The starting design is a 124-residue nanobody, and it has no convincing predicted pose on its target, the acetyltransferase YpeA from Moraxella cuniculi. Every structure here, and every gain, loss or tie, is a computational estimate rather than a measurement.

Target: MVVILDGKTACQWHDLLVHLAYLEQSALPDDAWQVGSIKTMLGQFGAAVAVVVAAKPIDGAMRGDCLQGEAATMWLQQSLADNQLSIVAYCLFQVVFETAEIHRIGTHPDYHRRGLATRLMTAVNQSVAAAGAERLLLEVRADNVAAIGLYQRQGFEPIDVREGYYRTDDGQSVDALIMQQRIHD

Starting nanobody: QVQLQESGGGLVQAGGSLRLSCAASGRTFSDYSTGWFRQAPGKEREFVAAISAKSGKTYDADSVKGRFAISRDNAKNTVYLQMNSLKPEDTAVYYCAAVRYLRFIGSPDRYDYWGQGTQVTVSS

Predicted structure:
Amino acid sequence: MVVILDGKTACQWHDLLVHLAYLEQSALPDDAWQVGSIKTMLGQFGAAVAVVVAAKPIDGAMRGDCLQGEAATMWLQQSLADNQLSIVAYCLFQVVFETAEIHRIGTHPDYHRRGLATRLMTAVNQSVAAAGAERLLLEVRADNVAAIGLYQRQGFEPIDVREGYYRTDDGQSVDALIMQQRIHD
Amino acid sequence: QVQLQESGGGLVQAGGSLRLSCAASGRTFSDYSTGWFRQAPGKEREFVAAISAKSGKTYDADSVKGRFAISRDNAKNTVYLQMNSLKPEDTAVYYCAAVRYLRFIGSPDRYDYWGQGTQVTVSS
């Protein structure tokens, strides 16, 4: 089940932010965003978050593989408060004009190889298309061959390189690869 | 590389109008989204307006919505900021900035190229 939350709502929901920071640490331990960074991003124009719940179908809300809106938000709030769900994957994304961008994406290590990344990307694609996006971008370290391969299998293609964009803790520079997927109606 | 130069600033009475220009040189400017920012003394740079590279879509800050209009002329490699109904609070140095892939519309650190700025002073 994928639930999509508006960034303005999500950035004010402290418990969600803490859960997302936990997922960041679990999925990306060497580069995890903290609560403050997640909150700041989600407060930006056009920001949103998609979450994958390892749980029962949403009762009293919209049915389907991807849900959004007030009823889905309230259901998720109640279900998390009751400790009845786990959020196991996430995508922080943004739509600005005709361009959407994935800023962060991760799956809890215990839930890899279950098609969750594909389901998450399908829901994000549908959401950004509905918001008027014509392309979906992401940045990836040029040395992250595994992630690049994954994104290419999902239909992303390299379109640009930003030399020395990332800096490691030891002061070295790593290029950013800009990848694009066209958004289909 | 893209080089940006602002012009059109000056002194104007409250309620008056100015049009700022951001002239670009260098690479194909039509591939860049452009934003206007302003900075009053002792304050941080504030987002004013942005225009997309390709579609011409715009987004205005709430403080200037309905009074300012951003536009672009790709044939002249120039972006404009039409400022109407000016208020003393609009007094600032105005900066034009550009980036190929706009991600955070109001975040100055996400723009790659900057002009030197032009002063706008609105007298009461």
């Amino acid at each position: 089940m994928v639930v999509i939350l508006d960034g303005k709502t999500a950035c004010q929901w402290h418990d969600l932010l803490v859960h997302l920071a936990y997922l960041e640490q679990s999925a990306l331990p060497d580069d995890a965003w903290q609560v403050g960074s997640i909150k700041t991003m989600l407060g930006q124009f056009g920001a949103a978050v998609a979450v994958v719940v390892a749980a029962k179908p949403i009762d009293g809300a919209m049915r389907g593989d991807c849900l959004q809106g007030e009823a889905a938000t309230m259901w998720l709030q109640q279900s998390l408060a009751d400790n009845q769900l786990s959020i196991v994957a996430y995508c922080l994304f943004q739509v600005v004009f005709e361009t959407a961008e994935i800023h962060r994406i991760g799956t809890h290590p215990d839930y890899h190889r279950r098609g969750l990344a594909t389901r998450l990307m399908t829901a994000v694609n549908q959401s950004v298309a509905a918001a008027g996006a014509e392309r979906l971008l992401l940045e990836v370290r040029a040395d992250n061959v595994a992630a690049i391969g994954l994104y290419q299998r999902q239909g992303f293609e390299p379109i640009d390189v930003r030399e020395g964009y990332y800096r490691t803790d030891d002061g070295q520079s790593v290029d950013a690869l800009i990848m694009q997927q066209r958004i289909h109606d | 590389q893209v080089q940006l130069q602002e012009s059109g600033g000056g002194l104007v009475q409250a309620g008056g109008s100015l049009r700022l220009s951001c002239a670009a040189s260098g690479r194909t400017f039509s591939d860049y989204s452009t934003g206007w920012f302003r900075q009053a003394p002792g304050k941080e740079r504030e987002f004013v307006a942005a225009i997309s590279a390709k579609s011409g879509k715009t987004y205005d800050a709430d403080s200037v919505k309905g009074r300012f209009a951003i536009s672009r002329d790709n044939a002249k490699n120039t972006v404009y900021l039409q400022m109407n109904s000016l208020k003393p609070e609009d007094t600032a140095v105005y900066y034009c900035a550009a980036v190929r892939y706009l991600r955070f519309i109001g975040s100055p650190d996400r723009y790659d190229y900057w002009g030197q700025g032009t002063q706008v002073t609105v007298s009461s």

Residues are numbered sequentially along each chain, without an antibody numbering scheme. Each step makes its swaps on the template, meaning the best design so far, and is compared with it.

## Step 1: F104A

Q: F104A trims an aromatic ring in the binder's CDR3 loop to a methyl group. Without a reliable pose, Phe104 has no contacts to describe. Might this variant be expected to bind more poorly?

A: No, it should bind far better, and it becomes the template. The nanobody now settles into place, with Ala104 just grazing the target's Gln44, Gln94 and Val96. Since alanine offers so little itself, the likely benefit is the removal of a ring that kept the loop from seating.

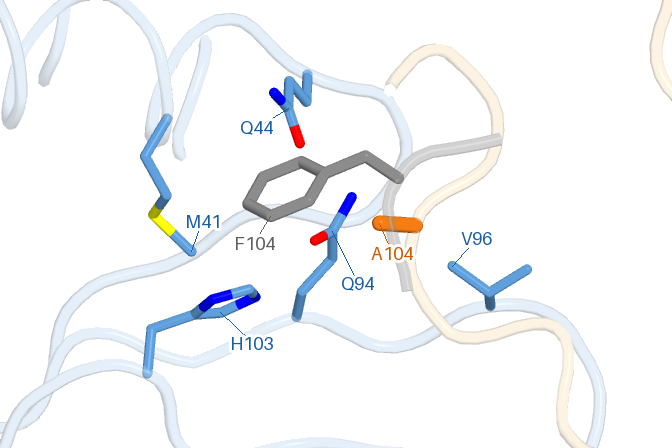
The F104A swap, old side chain in gray and new in orange, with the target's Met41, Gln44, Gln94, Val96 and His103 in blue. The close-ups each come from a single predicted structure, whose polar contacts are dashed; some don't hold up in repeat predictions, and the text doesn't count them.

## Step 2: R103G

Q: R103G removes a CDR3 side chain that forms salt bridges with the target's Glu101 and Glu139, while lying near its like-charged Arg162. Does the variant retain less predicted affinity than the template?

A: Yes, far less. Gly103 only brushes the target's Val96, Glu101 and Gln94. The binder's Arg100 finds a salt bridge to the target's Asp160, but that evidently cannot replace a positive charge reaching both glutamates. Glycine may also loosen the loop.

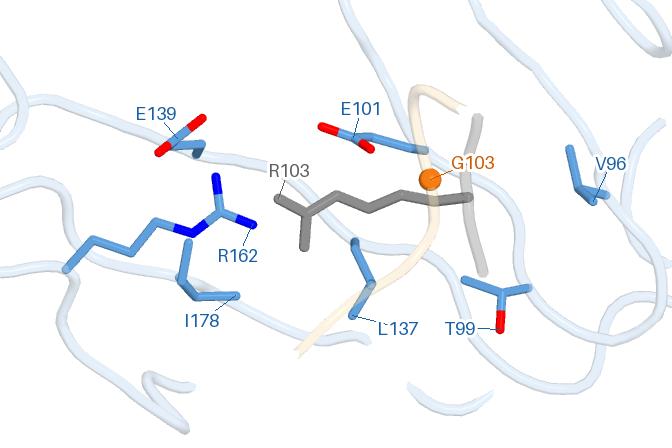
R103G, with the target's Glu101, Glu139 and Arg162.

## Step 3: Y59F and Y101N

Q: The binder's Tyr59, in CDR2, rests on the target's Phe45. Its Tyr101, in CDR3, lies against the target's Arg135, Leu137 and Ile159. Would Y59F with Y101N make the binder better?

A: Probably not; it looks far worse. Phe59 keeps the same partner, while Asn101 trades broad packing for a hydrogen bond to the target's Arg135. The binder's Ser52 and Ser107 also lose hydrogen bonds. Uncovering that largely hydrophobic patch is a plausible cause, though the two swaps cannot be judged separately.

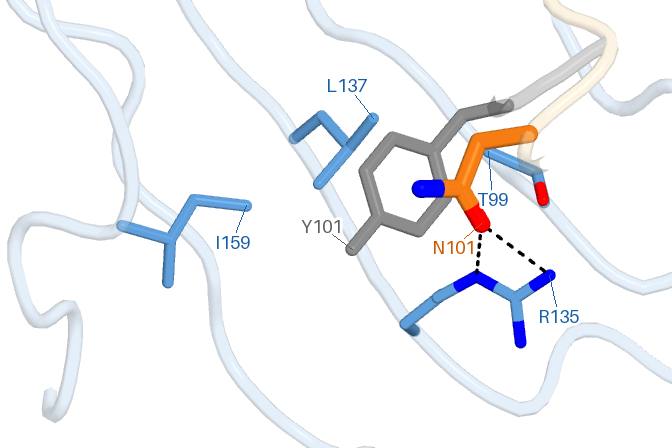
Y101N, with the target's Arg135, Leu137 and Ile159.

## Step 4: K57R

Q: K57R exchanges one long, positive side chain for another in CDR2, where Lys57 leans on the target's Phe97. Might poorer binding be expected?

A: No, predicted binding is similar, and the template keeps lysine. Arg57 leans on the same ring, which suggests that either side chain can supply the contact.

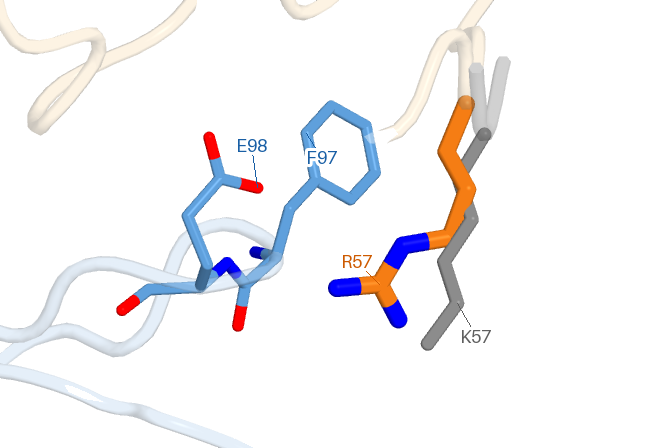
K57R, with the target's Phe97 and Glu98.

## Step 5: S55Y and L102Y

Q: S55Y replaces a CDR2 serine that hydrogen-bonds to the target's Glu98. L102Y replaces a CDR3 leucine nestled against the target's Val96 and Phe97. Does this variant hold less predicted affinity?

A: Yes, much less. Tyr55 touches the target's Glu98 and hydrogen-bonds to its Glu134. Tyr102 lands somewhere new, on the target's Arg135, Leu137, Ile159 and Asp160, while the binder's Tyr101 loses hold of Leu137. The added bulk seems to force a less favorable arrangement, but either swap could be responsible.

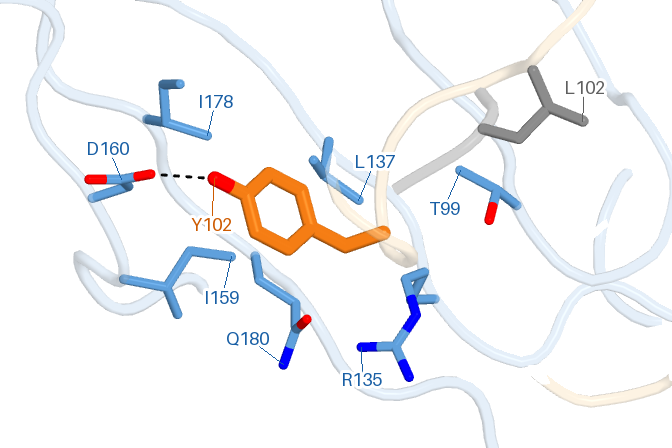
L102Y, with the old binder laid onto the new pose, beside the target's Arg135, Leu137, Ile159 and Asp160.

## Step 6: S52K

Q: The binder's Ser52, in CDR2, sits against the target's Phe97 and hydrogen-bonds to its Glu98. Would S52K, bringing a positive charge to that spot, improve the binder?

A: Probably not; the prediction is far worse, and the nanobody no longer docks reliably. Lysine complements glutamate in charge, but it is presumably too long for the space serine occupies.

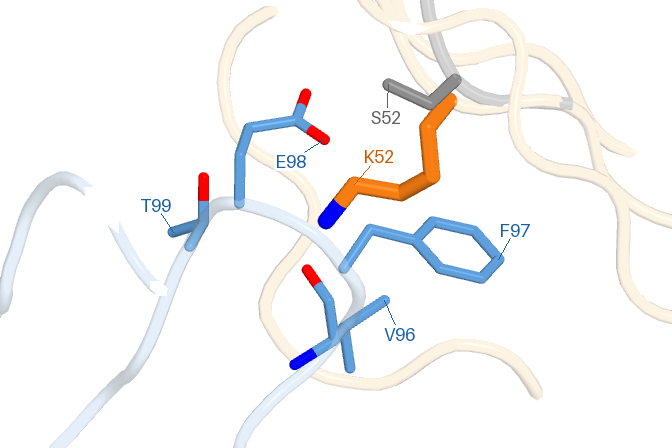
S52K, with the variant laid onto the earlier design's pose, beside the target's Phe97 and Glu98.

## Step 7: R103S and D112Y

Q: R103S replaces the binder arginine that pairs with the target's Glu101 and Glu139. D112Y replaces a CDR3 aspartate that pairs with the target's Arg162. Might the result be expected to bind more poorly?

A: Yes, much poorer binding is expected. Ser103 hydrogen-bonds to the target's Glu101, and Tyr112 lies against its Arg162 with a hydrogen bond of its own. Neutral contacts appear to be weak substitutes for these salt bridges, although the cost of D112Y alone is unknown.

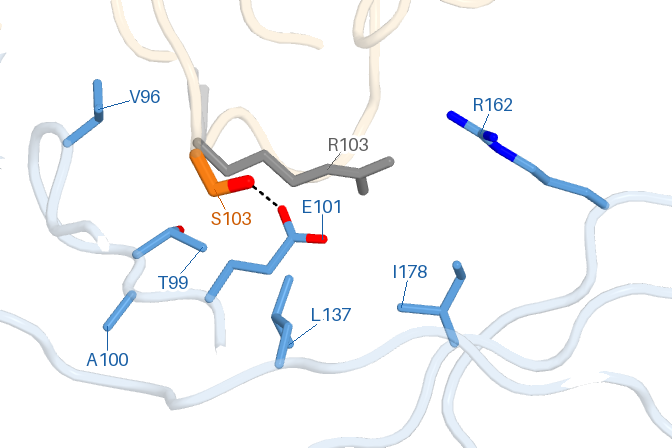
R103S, with the target's Glu101, Leu137 and Arg162.

## Step 8: S52Y

Q: S52Y keeps a hydroxyl but mounts it on a ring, where the binder's Ser52 meets the target's Phe97 and Glu98. Does the variant retain less predicted affinity?

A: Yes, far less, and no dependable pose emerges. Lysine and tyrosine differ greatly in chemistry yet give the same result, which points to size as the problem.

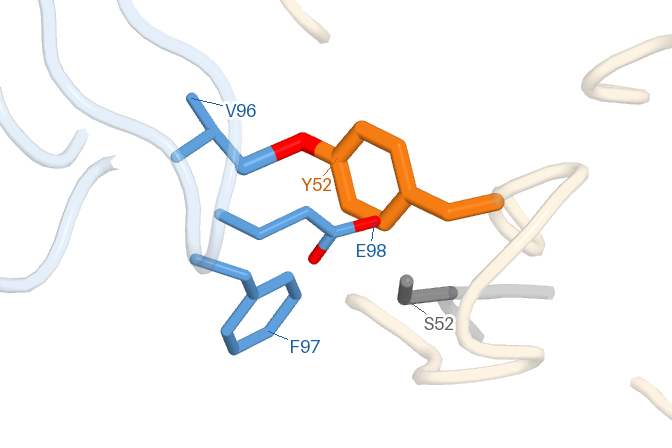
S52Y, with the target's Val96, Phe97 and Glu98.

## Step 9: A104K

Q: The binder's Ala104 makes only glancing contact with the target's Gln44, Gln94 and Val96. Would the longer reach of A104K make a better binder?

A: Probably not; it looks worse. Lys104 merely skims the target's Gln44. Meanwhile the binder's Ser107 loses its hydrogen bond to that glutamine, and its Arg110 loses a salt bridge to the target's Glu101. The longer side chain seems to disturb its neighbors while adding little.

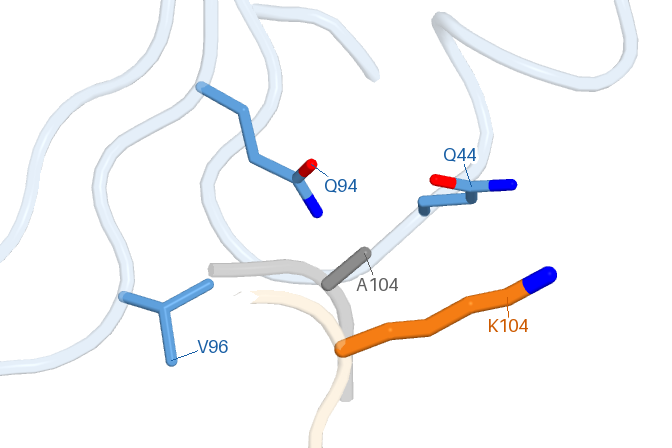
A104K, with the target's Gln44, Gln94 and Val96.

## Step 10: L102I

Q: L102I moves a branch point in the binder side chain that packs against the target's Val96 and Phe97. Should we expect poorer binding?

A: Yes, binding is predicted to weaken. Ile102 keeps both partners, so the contacts do not explain the drop. Branching next to the backbone may suit the loop less well.

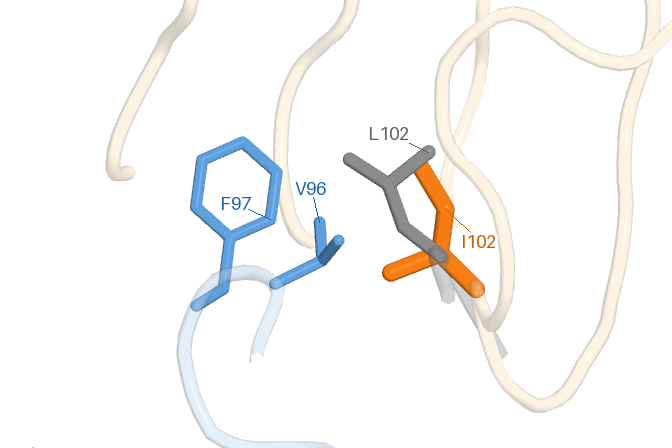
L102I, with the target's Val96 and Phe97.

## Step 11: S52A

Q: S52A removes only the hydroxyl from the binder serine that touches the target's Phe97 and hydrogen-bonds to its Glu98. Is less affinity predicted than for the template?

A: Yes, though the loss is milder than with lysine or tyrosine. Ala52 still touches the target's Phe97, but the hydrogen bond is gone, and the binder's Lys54 and Ser55 also let go of Glu98. Small size seems to preserve the pose, while the hydroxyl helps anchor CDR2.

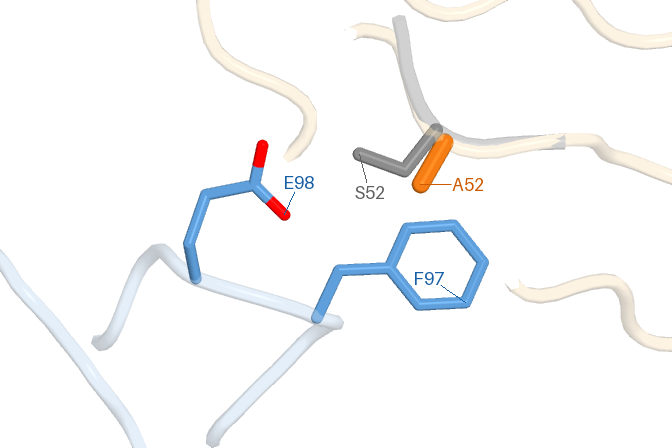
S52A, with the target's Phe97 and Glu98.

## Step 12: T58S and G106E

Q: T58S trims a CDR2 threonine that scarcely reaches the target's Phe97. G106E adds an acidic side chain at a CDR3 glycine with no lasting target contact. Would the pair make the binder better?

A: Probably, yes; the prediction improves, and both swaps enter the template. Ser58 stays marginal, while Glu106 packs against the target's Gln44. That new contact may be the reason, but neither swap is tested alone. The gain comes despite the binder's Ile105 leaving the target's Phe97 and its Arg110 losing a salt bridge to the target's Glu139.

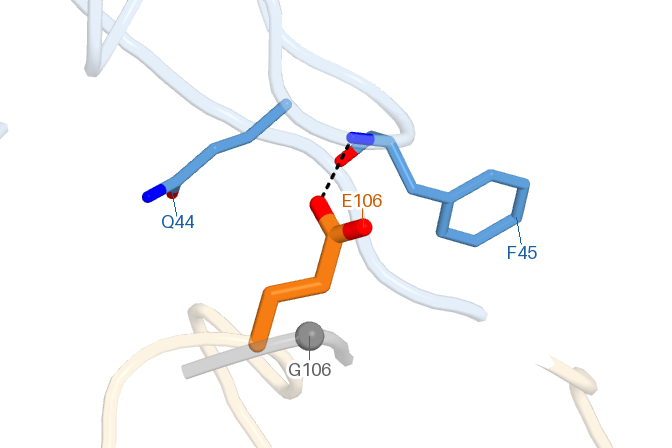
G106E, with the target's Gln44 and Phe45.

## Step 13: R103H

Q: R103H puts a shorter, mostly neutral side chain where the binder's Arg103 bridges the target's Glu101 and Glu139, close to its Arg162. Might this be expected to bind more poorly?

A: Yes, far more poorly in the prediction. The binder's new histidine touches and hydrogen-bonds to the target's Glu101, but forms neither salt bridge. Together with glycine and serine, it suggests that arginine's reach and charge are worth any repulsion from the target's Arg162.

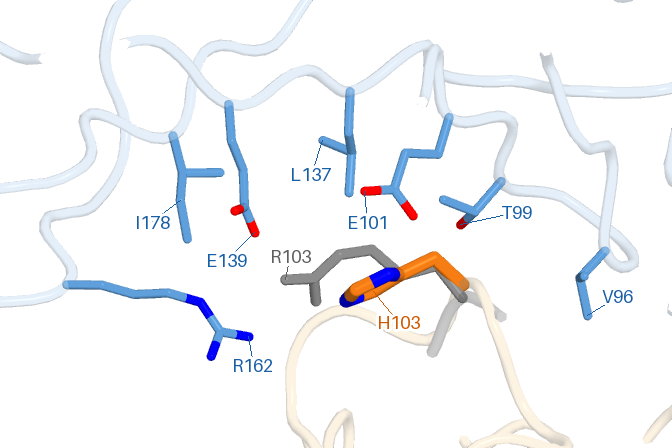
R103H, with the target's Glu101, Glu139 and Arg162.

## Step 14: A104H

Q: In the current template, the binder's Ala104 lightly touches the target's Gln94, Val96, Glu101 and His103. Does A104H, which puts a polar ring there, retain less predicted affinity?

A: Yes, far less. His104 hydrogen-bonds to the target's Gln44 and packs against its His103, and the contacts lost in step 12 return. Those gains do not account for the decline. Crowding is the likeliest inference, since phenylalanine, lysine and histidine all fare worse than alanine here.

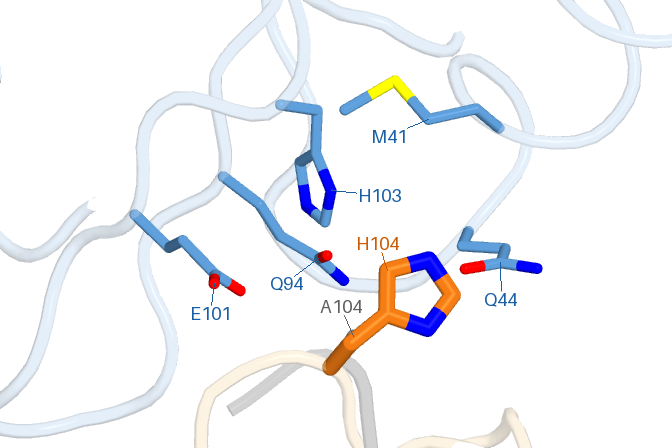
A104H, with the target's Gln44, Gln94, Glu101 and His103.

## Step 15: D109R

Q: D109R reverses a charge in CDR3, where Asp109 has a backbone hydrogen bond with the target's Arg162. Would it make the binder better?

A: Probably not; it looks unchanged, so aspartate stays. Arg109 keeps the backbone bond and hydrogen-bonds to the target's Tyr165. A contact made through the backbone may explain why the charge matters so little.

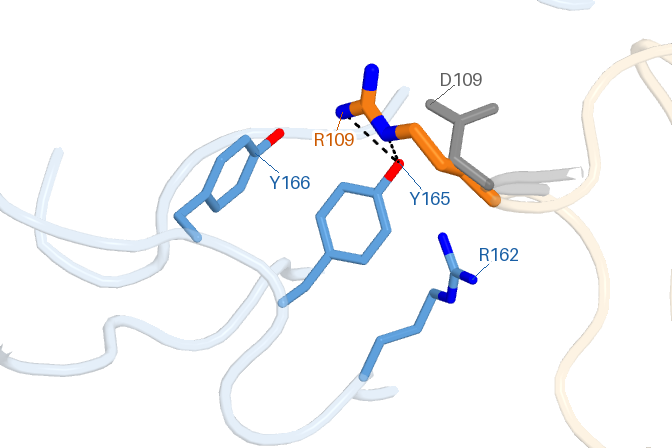
D109R, with the target's Arg162, Tyr165 and Tyr166.

## Step 16: Y59R

Q: Y59R replaces the CDR2 tyrosine resting on the target's Phe45 with a long, positive side chain. Might the variant be expected to bind more poorly?

A: No, it should bind better, and it becomes the template. Arg59 rests on the same ring, while the binder's Ile105 comes off it. Arginine can form a cation–π interaction with phenylalanine, which might help, though the contacts alone do not settle the cause.

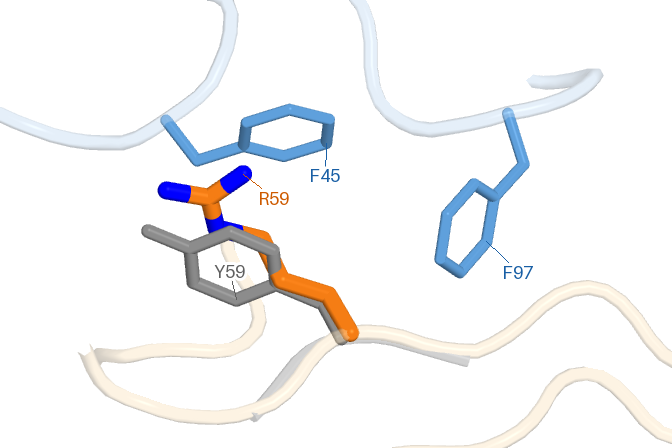
Y59R, with the target's Phe45 and Phe97.

## What the target wants

The best design carries T58S, Y59R, F104A and G106E. It has a confidently modelled interface and is predicted to bind far better than the start.

Final nanobody: QVQLQESGGGLVQAGGSLRLSCAASGRTFSDYSTGWFRQAPGKEREFVAAISAKSGKSRDADSVKGRFAISRDNAKNTVYLQMNSLKPEDTAVYYCAAVRYLRAIESPDRYDYWGQGTQVTVSS

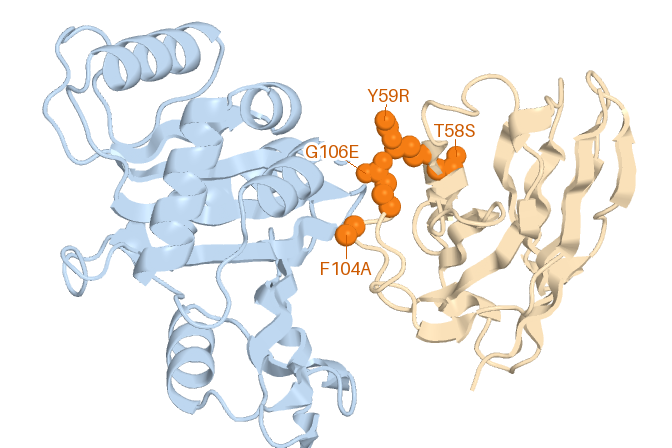
The whole final complex, target in pale blue and binder in pale orange, with side chains that differ from the start as orange spheres.

On the target's strands, the predictions favor complementary charges from CDR3. The binder's Arg103 pairs with the target's Glu101 and Glu139, supported by binder Arg110 at Glu101 and binder Asp112 at the target's Arg162. Alongside them, the binder's Tyr101 covers the target's Arg135, Leu137 and Ile159, and its Ile105 meets the target's Val96. Binder position 104 does best with a small side chain, which seems to let all this fit.

On the target's loops, the predictions favor a small hydroxyl at binder position 52, sharing the target's Glu98 with binder Ser55. The target's Phe97 suits leucine at binder position 102 and either lysine or arginine at 57. Its Phe45 prefers arginine to tyrosine at binder position 59, and its Gln44 is held by the binder's Glu106 and Ser107. Binder position 109 accepts either charge.

The predictions argue against bulk at binder positions 52 and 104, against losing the hydroxyl at 52, and against shorter, neutral side chains at 103. Extra contacts alone are a poor guide here, and the favored designs combine well-placed charges with room for the loops to sit close.